A methionine on a loop near the start of the target chain is the landmark of this site, its flexible side chain lying beside a patch of hydrophobic residues fringed with charges. The target is 3-deoxy-7-phosphoheptulonate synthase, the first enzyme of the shikimate pathway, and the binder is a nanobody. All structures and binding effects here are computed, and none has been measured.

Target sequence: MKEQSRMEKMMIAGPCSIESYGQAMETAKYLKSLGVKNFRGGAFKPRTSPDSFQGLGREALEIMKAVKKETGLITSTEVMDGKDIAAVYDAVDILQIGSRNMHNYTLLQTVGAQDKPIILKRGMSATMEEWIKASEYIRRAGNDNIIMCERGIRTFDTYTRNTMDIAAIPIIKNETGLPVIADPSHGTGRKELILPMSKAALAAGADGIMVEVHPQPERALSDGEQSLSFEEFRYFYREIKSRD

Starting nanobody: QVQLVESGGGLVQAGGSLRLACIASGRDFRKYDMAWFRQAPGKEREFVAAISFNGLFLYYGESVKGRFTISRDNAKNTVYLQMNRLKPEDTAVYFCAAVRAKYRDIVRPEDFDFWGQGTQVTVSS

Structure prediction before any mutation:
């Protein structure tokens, strides 16, 4: 599409989790130096084990405020529970609903009452119809400012953690009129696939890309194997922007 | 229902910079997609840049990409166009345009309902 060359694609980058002030601020400053405008970092982490790193919680929200103040980046984090919405709202520019909470209709209605942008990630086993209907819970609560995020679905294939549903991108844009971004970090769970899946998503009409970045991915407290190092992200970002 | 007033135009030498502002009056500015277009004498109106109502999606015409930056300040009901490394080819009347957000790409003049009167930008060699 000729109009694709005119749109500056949204790049959301940052760590899976906020692990410390130093890790977050170093990452944010590096991304800003490359021209990235949107920063992500998890404060509350949904984990399958209660013994795993749960996120820094409210401390991470204070770190996100500091990142925004120091860098001017547009910030985002996941909210998992209605009790935390006021704190998350105050701390970041964009609220994210994670894949595990796509069916949490009460939470969707609560973020729908807010006046900030919502990133709505597709559930890992959700149909496109279910995903569209989840966005309608947000809209009917009063918030039309929704960004749909394709981040891979479970299939029978075992070579990747998730299968990235590239076809959903143009379908959801056409059915909803909402912007659609892709998350290739979660989309396959394999960092070597981030670049080719990002190119595929953009060719299919994605309005942006979300990727995980960590200064030392091998030491990350969550999702290290799908996080890009700073040097890997610089190469990735150059390749995404090479024709612009 | 929305009135748009541009400012910041003028004469500048090639290689220089100008910053245009467009102040919107009326209700619900934060629900409008905003754009800049330009028109040189004898030419059709050309898309320059657009910004979505939430400020998250930015569009640029190919001839200005990398040199111009669009931004908005919803608290001030204002959209800006920062123009750097200006060329004589940038000489035109610059128009601010607005449309209530419709969740799609907005890059054609017919996509916009409200227009300002324009501000002249002249770039000398």
């Amino acid at each position: 599409m000729k109009e694709q060359s005119r749109m500056e694609k949204m790049m959301i980058a940052g760590p899976c989790s906020i692990e410390s002030y130093g890790q977050a601020m170093e990452t944010a400053k590096y991304l800003k130096s490359l021209g990235v405008k949107n920063f992500r970092g998890g404060a509350f982490k949904p984990r399958t084990s209660p013994d795993s790193f749960q996120g820094l919680g409210r401390e991470a929200l204070e770190i996100m405020k500091a990142v925004k103040k120091e860098t001017g980046l547009i910030t985002s984090t996941e909210v998992m529970d209605g009790k935390d919405i006021a704190a998350v709202y105050d701390a970041v520019d964009i609220l994210q609903i994670g894949s595990r909470n796509m069916h949490n209709y009460t939470l969707l209605q609560t973020v729908g009452a807010q006046d900030k942008p919502i990133i709505l990630k597709r559930g890992m086993s959700a149909t496109m119809e279910e995903w569209i209907k989840a966005s309608e819970y947000i809209r009917r609560a009063g918030n039309d400012n929704i960004i749909m995020c394709e981040r891979g679905i479970r299939t029978f294939d075992t070579y990747t953690r998730n299968t990235m549903d590239i076809a959903a991108i143009p379908i959801i844009k056409n059915e909803t009129g909402l912007p659609v971004i892709a998350d290739p970090s979660h989309g396959t769970g394999r960092k070597e696939l981030i670049l080719p899946m990002s190119k595929a998503a953009l060719a299919a009409g994605a309005d942006g890309i979300m990727v995980e970045v960590h200064p030392q991915p091998e030491r990350a407290l969550s999702d290290g194997e799908q996080s890009l190092s700073f040097e890997e992200f610089r190469y990735f970002y150059r390749e995404i922007k090479s024709r612009d | 229902q929305v009135q748009l007033v541009e400012s910041g135009g003028g004469l500048v030498q090639a290689g220089g910079s100008l910053r245009l502002a467009c102040i919107a009056s009326g209700r619900d500015f934060r629900k409008y997609d905003m754009a800049w277009f330009r028109q040189a004498p004898g030419k059709e109106r050309e898309f320059v840049a657009a910004i979505s109502f939430n400020g998250l999606f930015l569009y640029y015409g190919e001839s200005v990409k990398g040199r111009f930056t669009i931004s908005r300040d919803n608290a001030k009901n204002t959209v800006y166009l920062q123009m750097n490394r200006l060329k004589p080819e940038d000489t035109a009347v610059y128009f601010c345009a607005a449309v209530r957000a419709k969740y799609r790409d907005i890059v054609r003049p017919e996509d916009f309902d409200f227009w300002g009167q324009g501000t002249q930008v002249t770039v000398s060699s």

Numbering runs sequentially along each chain, without an antibody scheme. The landmark is target Met7, and the starting nanobody meets it and the nearby strands mainly through its CDR2 loop. Every swap is in the nanobody, and each mutant is compared with its parent, the best design up to that point.

## Glutamine at 58

Q: What does p.Leu58Gln do in CDR2?

A: It is predicted to impair binding, and the parent stays. Leu58 makes a backbone-to-backbone hydrogen bond with target Glu8, whereas the mutant cannot be placed reliably on the target. Glutamine has the same backbone groups, so that bond alone does not explain the loss.

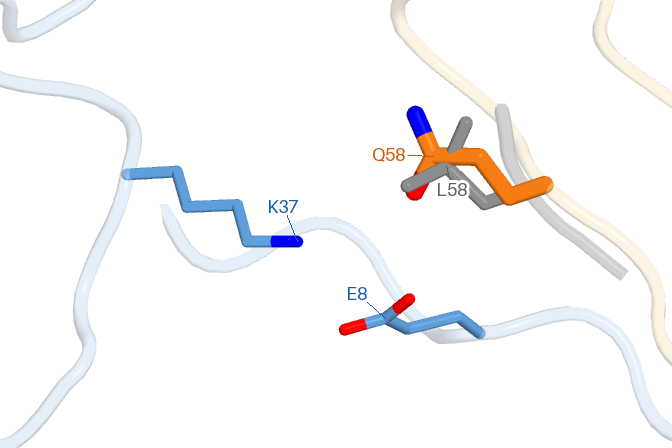
The p.Leu58Gln swap near target Glu8 and Lys37, with the old side chain gray, the new one orange and target residues blue. These views use one predicted model apiece and draw its polar contacts as dashes; the discussion ignores those that don't recur across predictions.

## Proline at 58

Q: How does p.Leu58Pro compare?

A: This mutant ranks lower than the parent and is set aside. Its position on the target is uncertain. Proline lacks a backbone NH and restricts the chain's shape, either of which could upset the pairing with target Glu8.

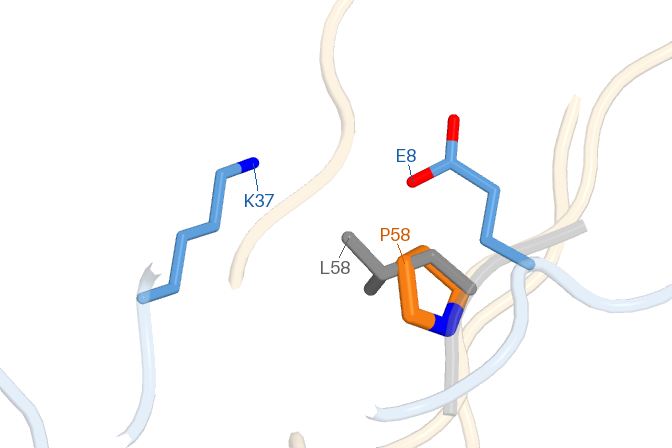
The p.Leu58Pro swap beside target Glu8 and Lys37.

## Tryptophan at 57

Q: What happens with p.Phe57Trp, next door in CDR2?

A: The swap is predicted to improve binding, and the mutant becomes the parent. Both rings lie against target Met7, Met10, Ile147, Pro179 and Asp207, so the larger one plausibly covers the same, mostly hydrophobic surface more fully. Nanobody Ile106 also gains a contact with target Arg6.

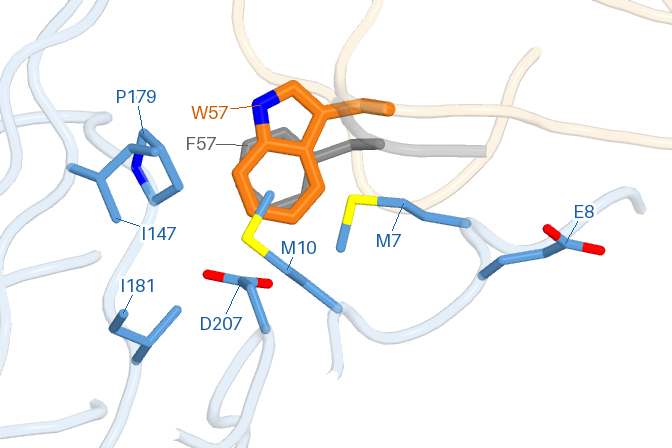
The p.Phe57Trp swap among target Met7, Met10, Ile147, Pro179 and Asp207.

## Positions 56 and 59

Q: What comes of p.Leu56Asn + p.Tyr59His in CDR2?

A: The pair is computed to be strongly unfavorable and is dropped. In the parent, Leu56 nestles among target Met10, Ile74, Ile94 and Pro117, and Tyr59 rests on Met7. No dependable binding arrangement emerges for the mutant. A polar amide seems a poor match for Leu56's greasy surroundings, but the two swaps cannot be judged separately.

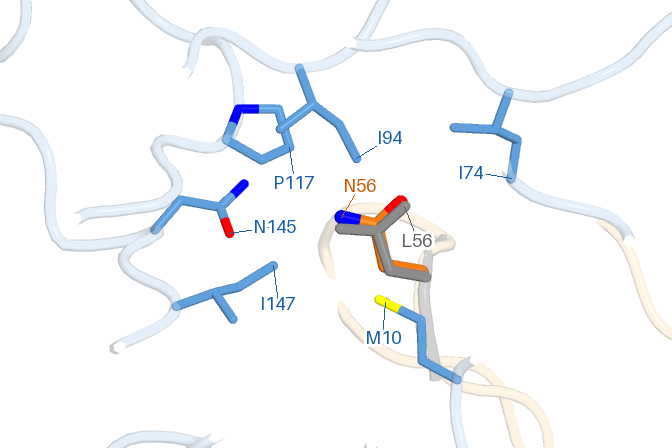
The p.Leu56Asn swap, laid onto the parent's pose, near target Met10, Ile74, Ile94 and Pro117.

## Asparagine at 105

Q: How does p.Asp105Asn fare in CDR3?

A: The mutant is a far poorer predicted binder and is not kept. In this parent, Asp105 pairs its backbone with target Met7 and forms a salt bridge with Lys173, while sitting near the like-charged Asp207. Asparagine removes both the attraction and the repulsion, and the modelled complex becomes unreliable. The salt bridge may be worth more than the repulsion costs.

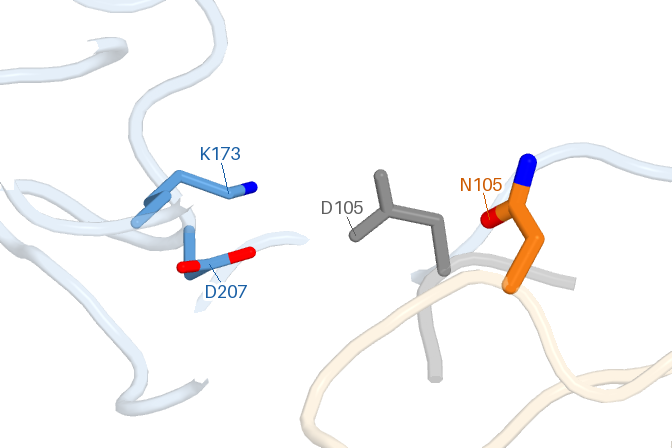
The p.Asp105Asn swap near target Lys173 and Asp207.

## Aspartate at 58

Q: What is the effect of p.Leu58Asp?

A: It underperforms badly in silico, so Leu58 remains. The parent's backbone bond to target Glu8 gives way to an unresolved interface. Aspartate would put a negative charge near that glutamate, and it is generally poor at strand-like pairing, so both may contribute.

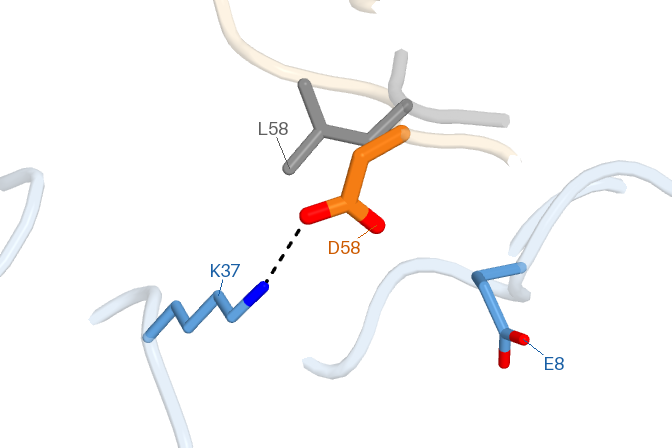
The p.Leu58Asp swap next to target Glu8 and Lys37.

## Glutamate at 103

Q: Where does p.Tyr103Glu in CDR3 leave the design?

A: It ranks far lower and is discarded. The parent's Tyr103 lies against target Met7, Pro179 and Asp207 and hydrogen bonds to Asp207. The mutant finds no convincing fit, plausibly because glutamate gives up the ring and brings a negative charge toward that aspartate.

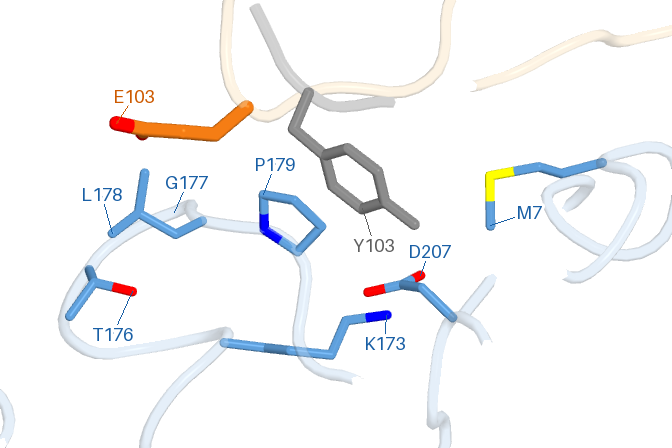
The p.Tyr103Glu swap near target Met7, Lys173, Pro179 and Asp207.

## Threonine at 103

Q: And p.Tyr103Thr?

A: This swap is also computed to be unfavorable, and Tyr103 stays. The mutant's placement is again doubtful. Threonine offers a hydroxyl, but it is probably too short to cover target Met7 and Pro179 and reach Asp207 as tyrosine does.

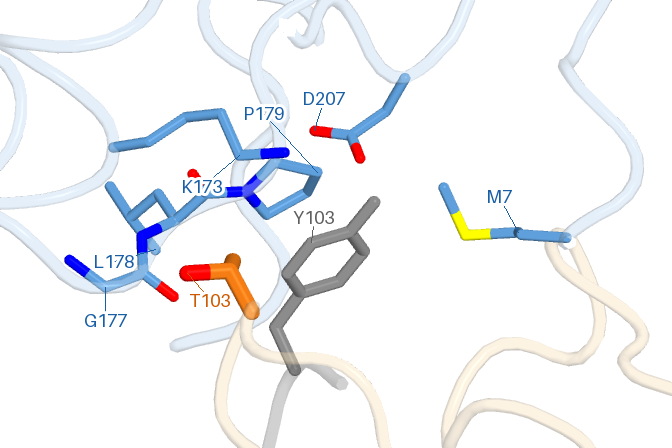
The p.Tyr103Thr swap near target Met7, Pro179 and Asp207.

## Phenylalanine at 58

Q: What does p.Leu58Phe bring?

A: It yields a better predicted binder, which takes over as parent. The backbone bond to target Glu8 is the same before and after, so the contacts do not explain the gain. One reading of all the swaps here is that a bulky, nonpolar residue with a free backbone NH best supports the pairing.

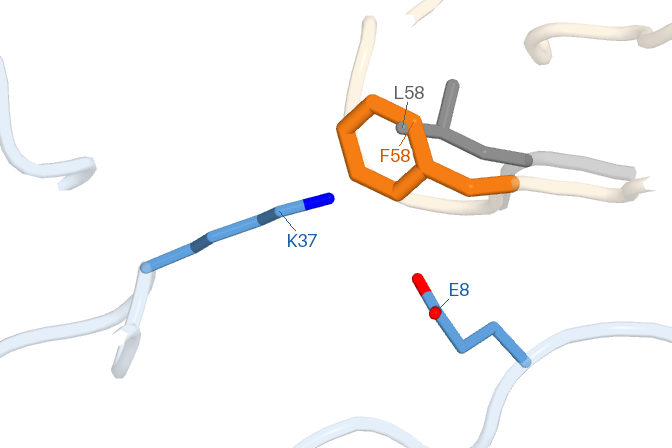
The p.Leu58Phe swap alongside target Glu8 and Lys37.

## Positions 30, 58 and 59

Q: How does p.Arg30Lys + p.Phe58Leu + p.Tyr59Arg turn out?

A: The combination is predicted to impair binding severely, and none of it is kept. In the parent, Arg30 in CDR1 only grazes target Asp115, Phe58 pairs with Glu8, and Tyr59 leans on Met7. The mutant has no trustworthy docked position. It undoes the previous gain and replaces a ring on methionine with a charge, but each swap's share is unknown.

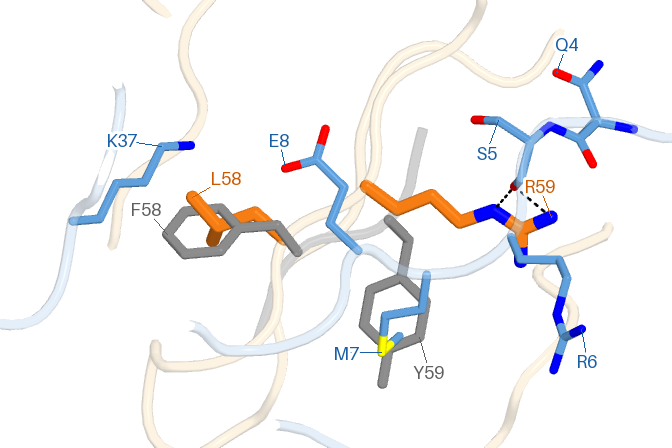
The p.Tyr59Arg and p.Phe58Leu swaps beside target Arg6, Met7, Glu8 and Lys37.

## Positions 57 and 101

Q: What follows from p.Trp57Phe + p.Ala101Gly?

A: The mutant outperforms its parent in silico and replaces it. Phe57 keeps target Met7, Met10, Ile147 and Pro179 but loses Asp207. Position 101 in CDR3 has no lasting target contact as either residue, yet nanobody Tyr103 now touches and hydrogen bonds to target Lys173. Glycine may let the loop settle differently, though neither swap is tested alone in this parent.

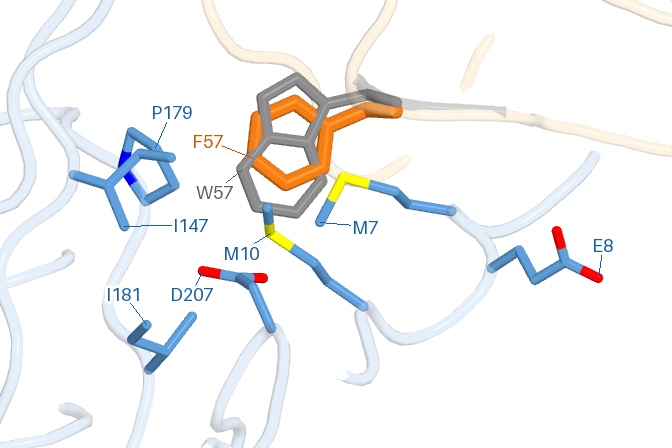
The p.Trp57Phe swap among target Met7, Met10, Ile147, Pro179 and Asp207.

## Positions 57 and 105

Q: What about p.Phe57Trp + p.Asp105Asn?

A: Together they rank lower, leaving the parent in place. Trp57 regains target Asp207 and hydrogen bonds to its backbone. Asn105, however, merely brushes target Glu3, without aspartate's bonds to Met7 and Lys173. Nanobody Tyr103 also loses Lys173, and Tyr59 loses target Arg6. The earlier single swap makes Asn105 the likelier cause.

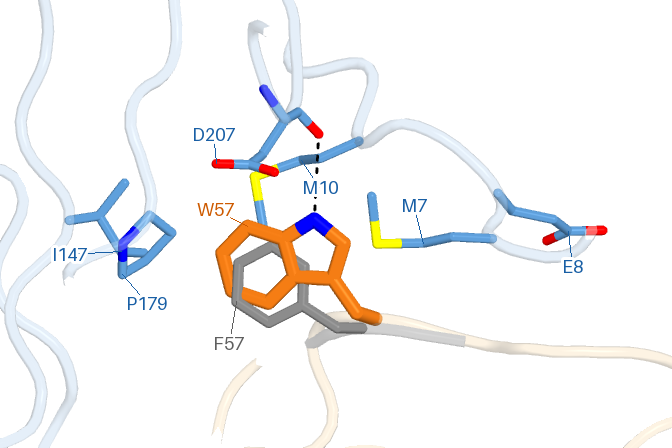
The p.Phe57Trp swap near target Met7, Met10, Pro179 and Asp207.

## Positions 30 and 103

Q: How does p.Arg30His + p.Tyr103Arg perform?

A: It makes a poorer predicted binder and is left behind. His30 loses a faint touch on target Asp115, while Arg103 holds none of tyrosine's contacts with Met7, Lys173, Gly177, Pro179 and Asp207. The nanobody shifts: framework Phe47 moves from target Ser5 to Arg6, Tyr60 pairs its backbone with Arg6, and Asp105 lets go of Met7 and Lys173. Losing the tyrosine is the more plausible cause, though the swaps come together.

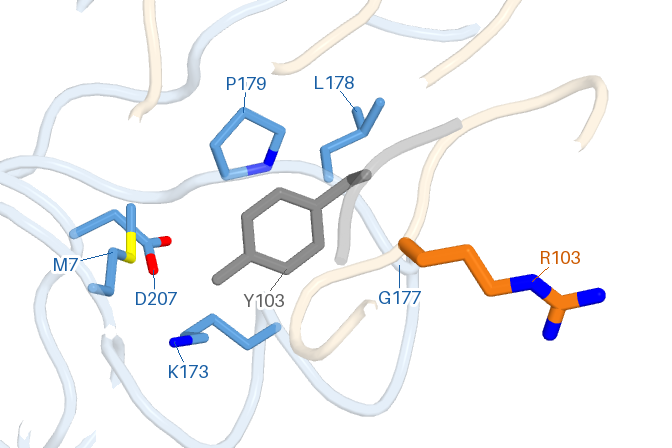
The p.Tyr103Arg swap near target Met7, Lys173, Pro179 and Asp207.

## Positions 30, 33 and 57

Q: What results from p.Arg30Ser + p.Asp33Ser + p.Phe57Trp?

A: The trio is computed to be favorable, and all three swaps are kept. Neither CDR1 serine holds a steady target contact, and of the old residues only Arg30 had one, a marginal touch on Asp115. Trp57 adds packing on target Asp207 and a hydrogen bond to its backbone.

The nanobody shifts here too, bringing Phe47 and Tyr60 onto target Arg6. Its Tyr103 leaves target Lys173, and its Arg104 approaches that like charge. Tryptophan's extra contacts may help, but no swap can take sole credit.

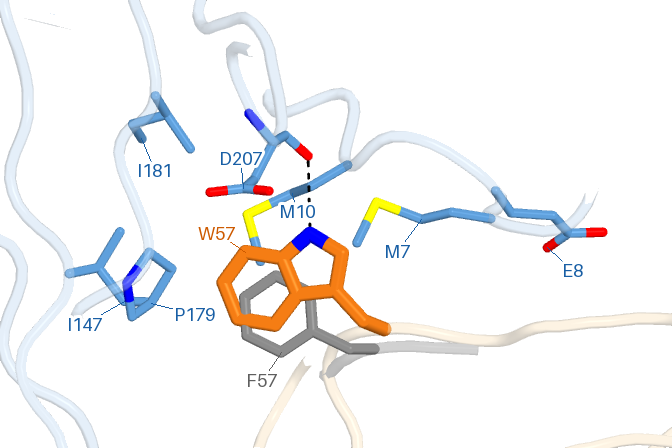
The p.Phe57Trp swap against target Met7, Met10, Ile147, Pro179 and Asp207.

## The resulting design

The best design carries p.Arg30Ser + p.Asp33Ser + p.Phe57Trp + p.Leu58Phe + p.Ala101Gly. It is a far better predicted binder than the start, and its interface is modelled with confidence.

Final nanobody: QVQLVESGGGLVQAGGSLRLACIASGRDFSKYSMAWFRQAPGKEREFVAAISFNGLWFYYGESVKGRFTISRDNAKNTVYLQMNRLKPEDTAVYFCAAVRGKYRDIVRPEDFDFWGQGTQVTVSS

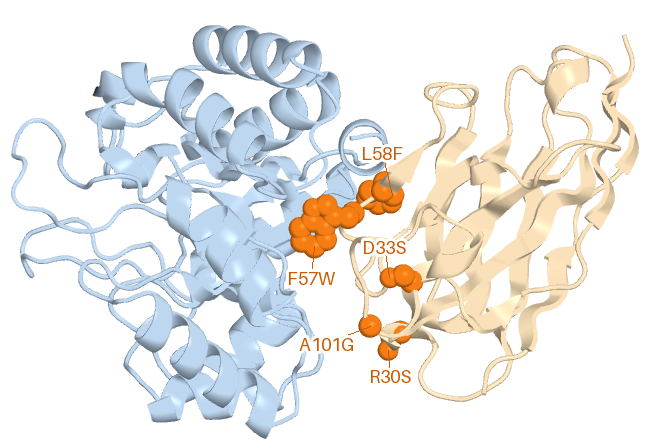
The whole final complex, with the target pale blue, the nanobody pale orange and side chains that differ from the start as orange spheres.

## What this target wants

The predictions favor a hydrophobic, aromatic CDR2. Nanobody Leu56 sits among target Met10, Ile74, Ile94 and Pro117, and an aromatic ring at 57 covers Met7, Met10, Ile147 and Pro179. Tryptophan wins the one direct comparison there, though phenylalanine also works in the models. Nanobody positions 58 and 60 pair their backbones with target Glu8 and Arg6, with phenylalanine preferred at 58. Tyr59 rests on target Met7, while Phe53 and Asn54 meet target Asn145.

In CDR3, the predictions favor Tyr103, whose ring and hydroxyl suit target Met7, Pro179 and Asp207. They also favor aspartate over asparagine at 105, although its salt bridge to target Lys173 is absent from the final model.

The computed results argue against glutamine, proline or aspartate at 58, and against small or charged replacements for Tyr103. Polar swaps at 56 and 59 also look risky, though they appear only in combinations.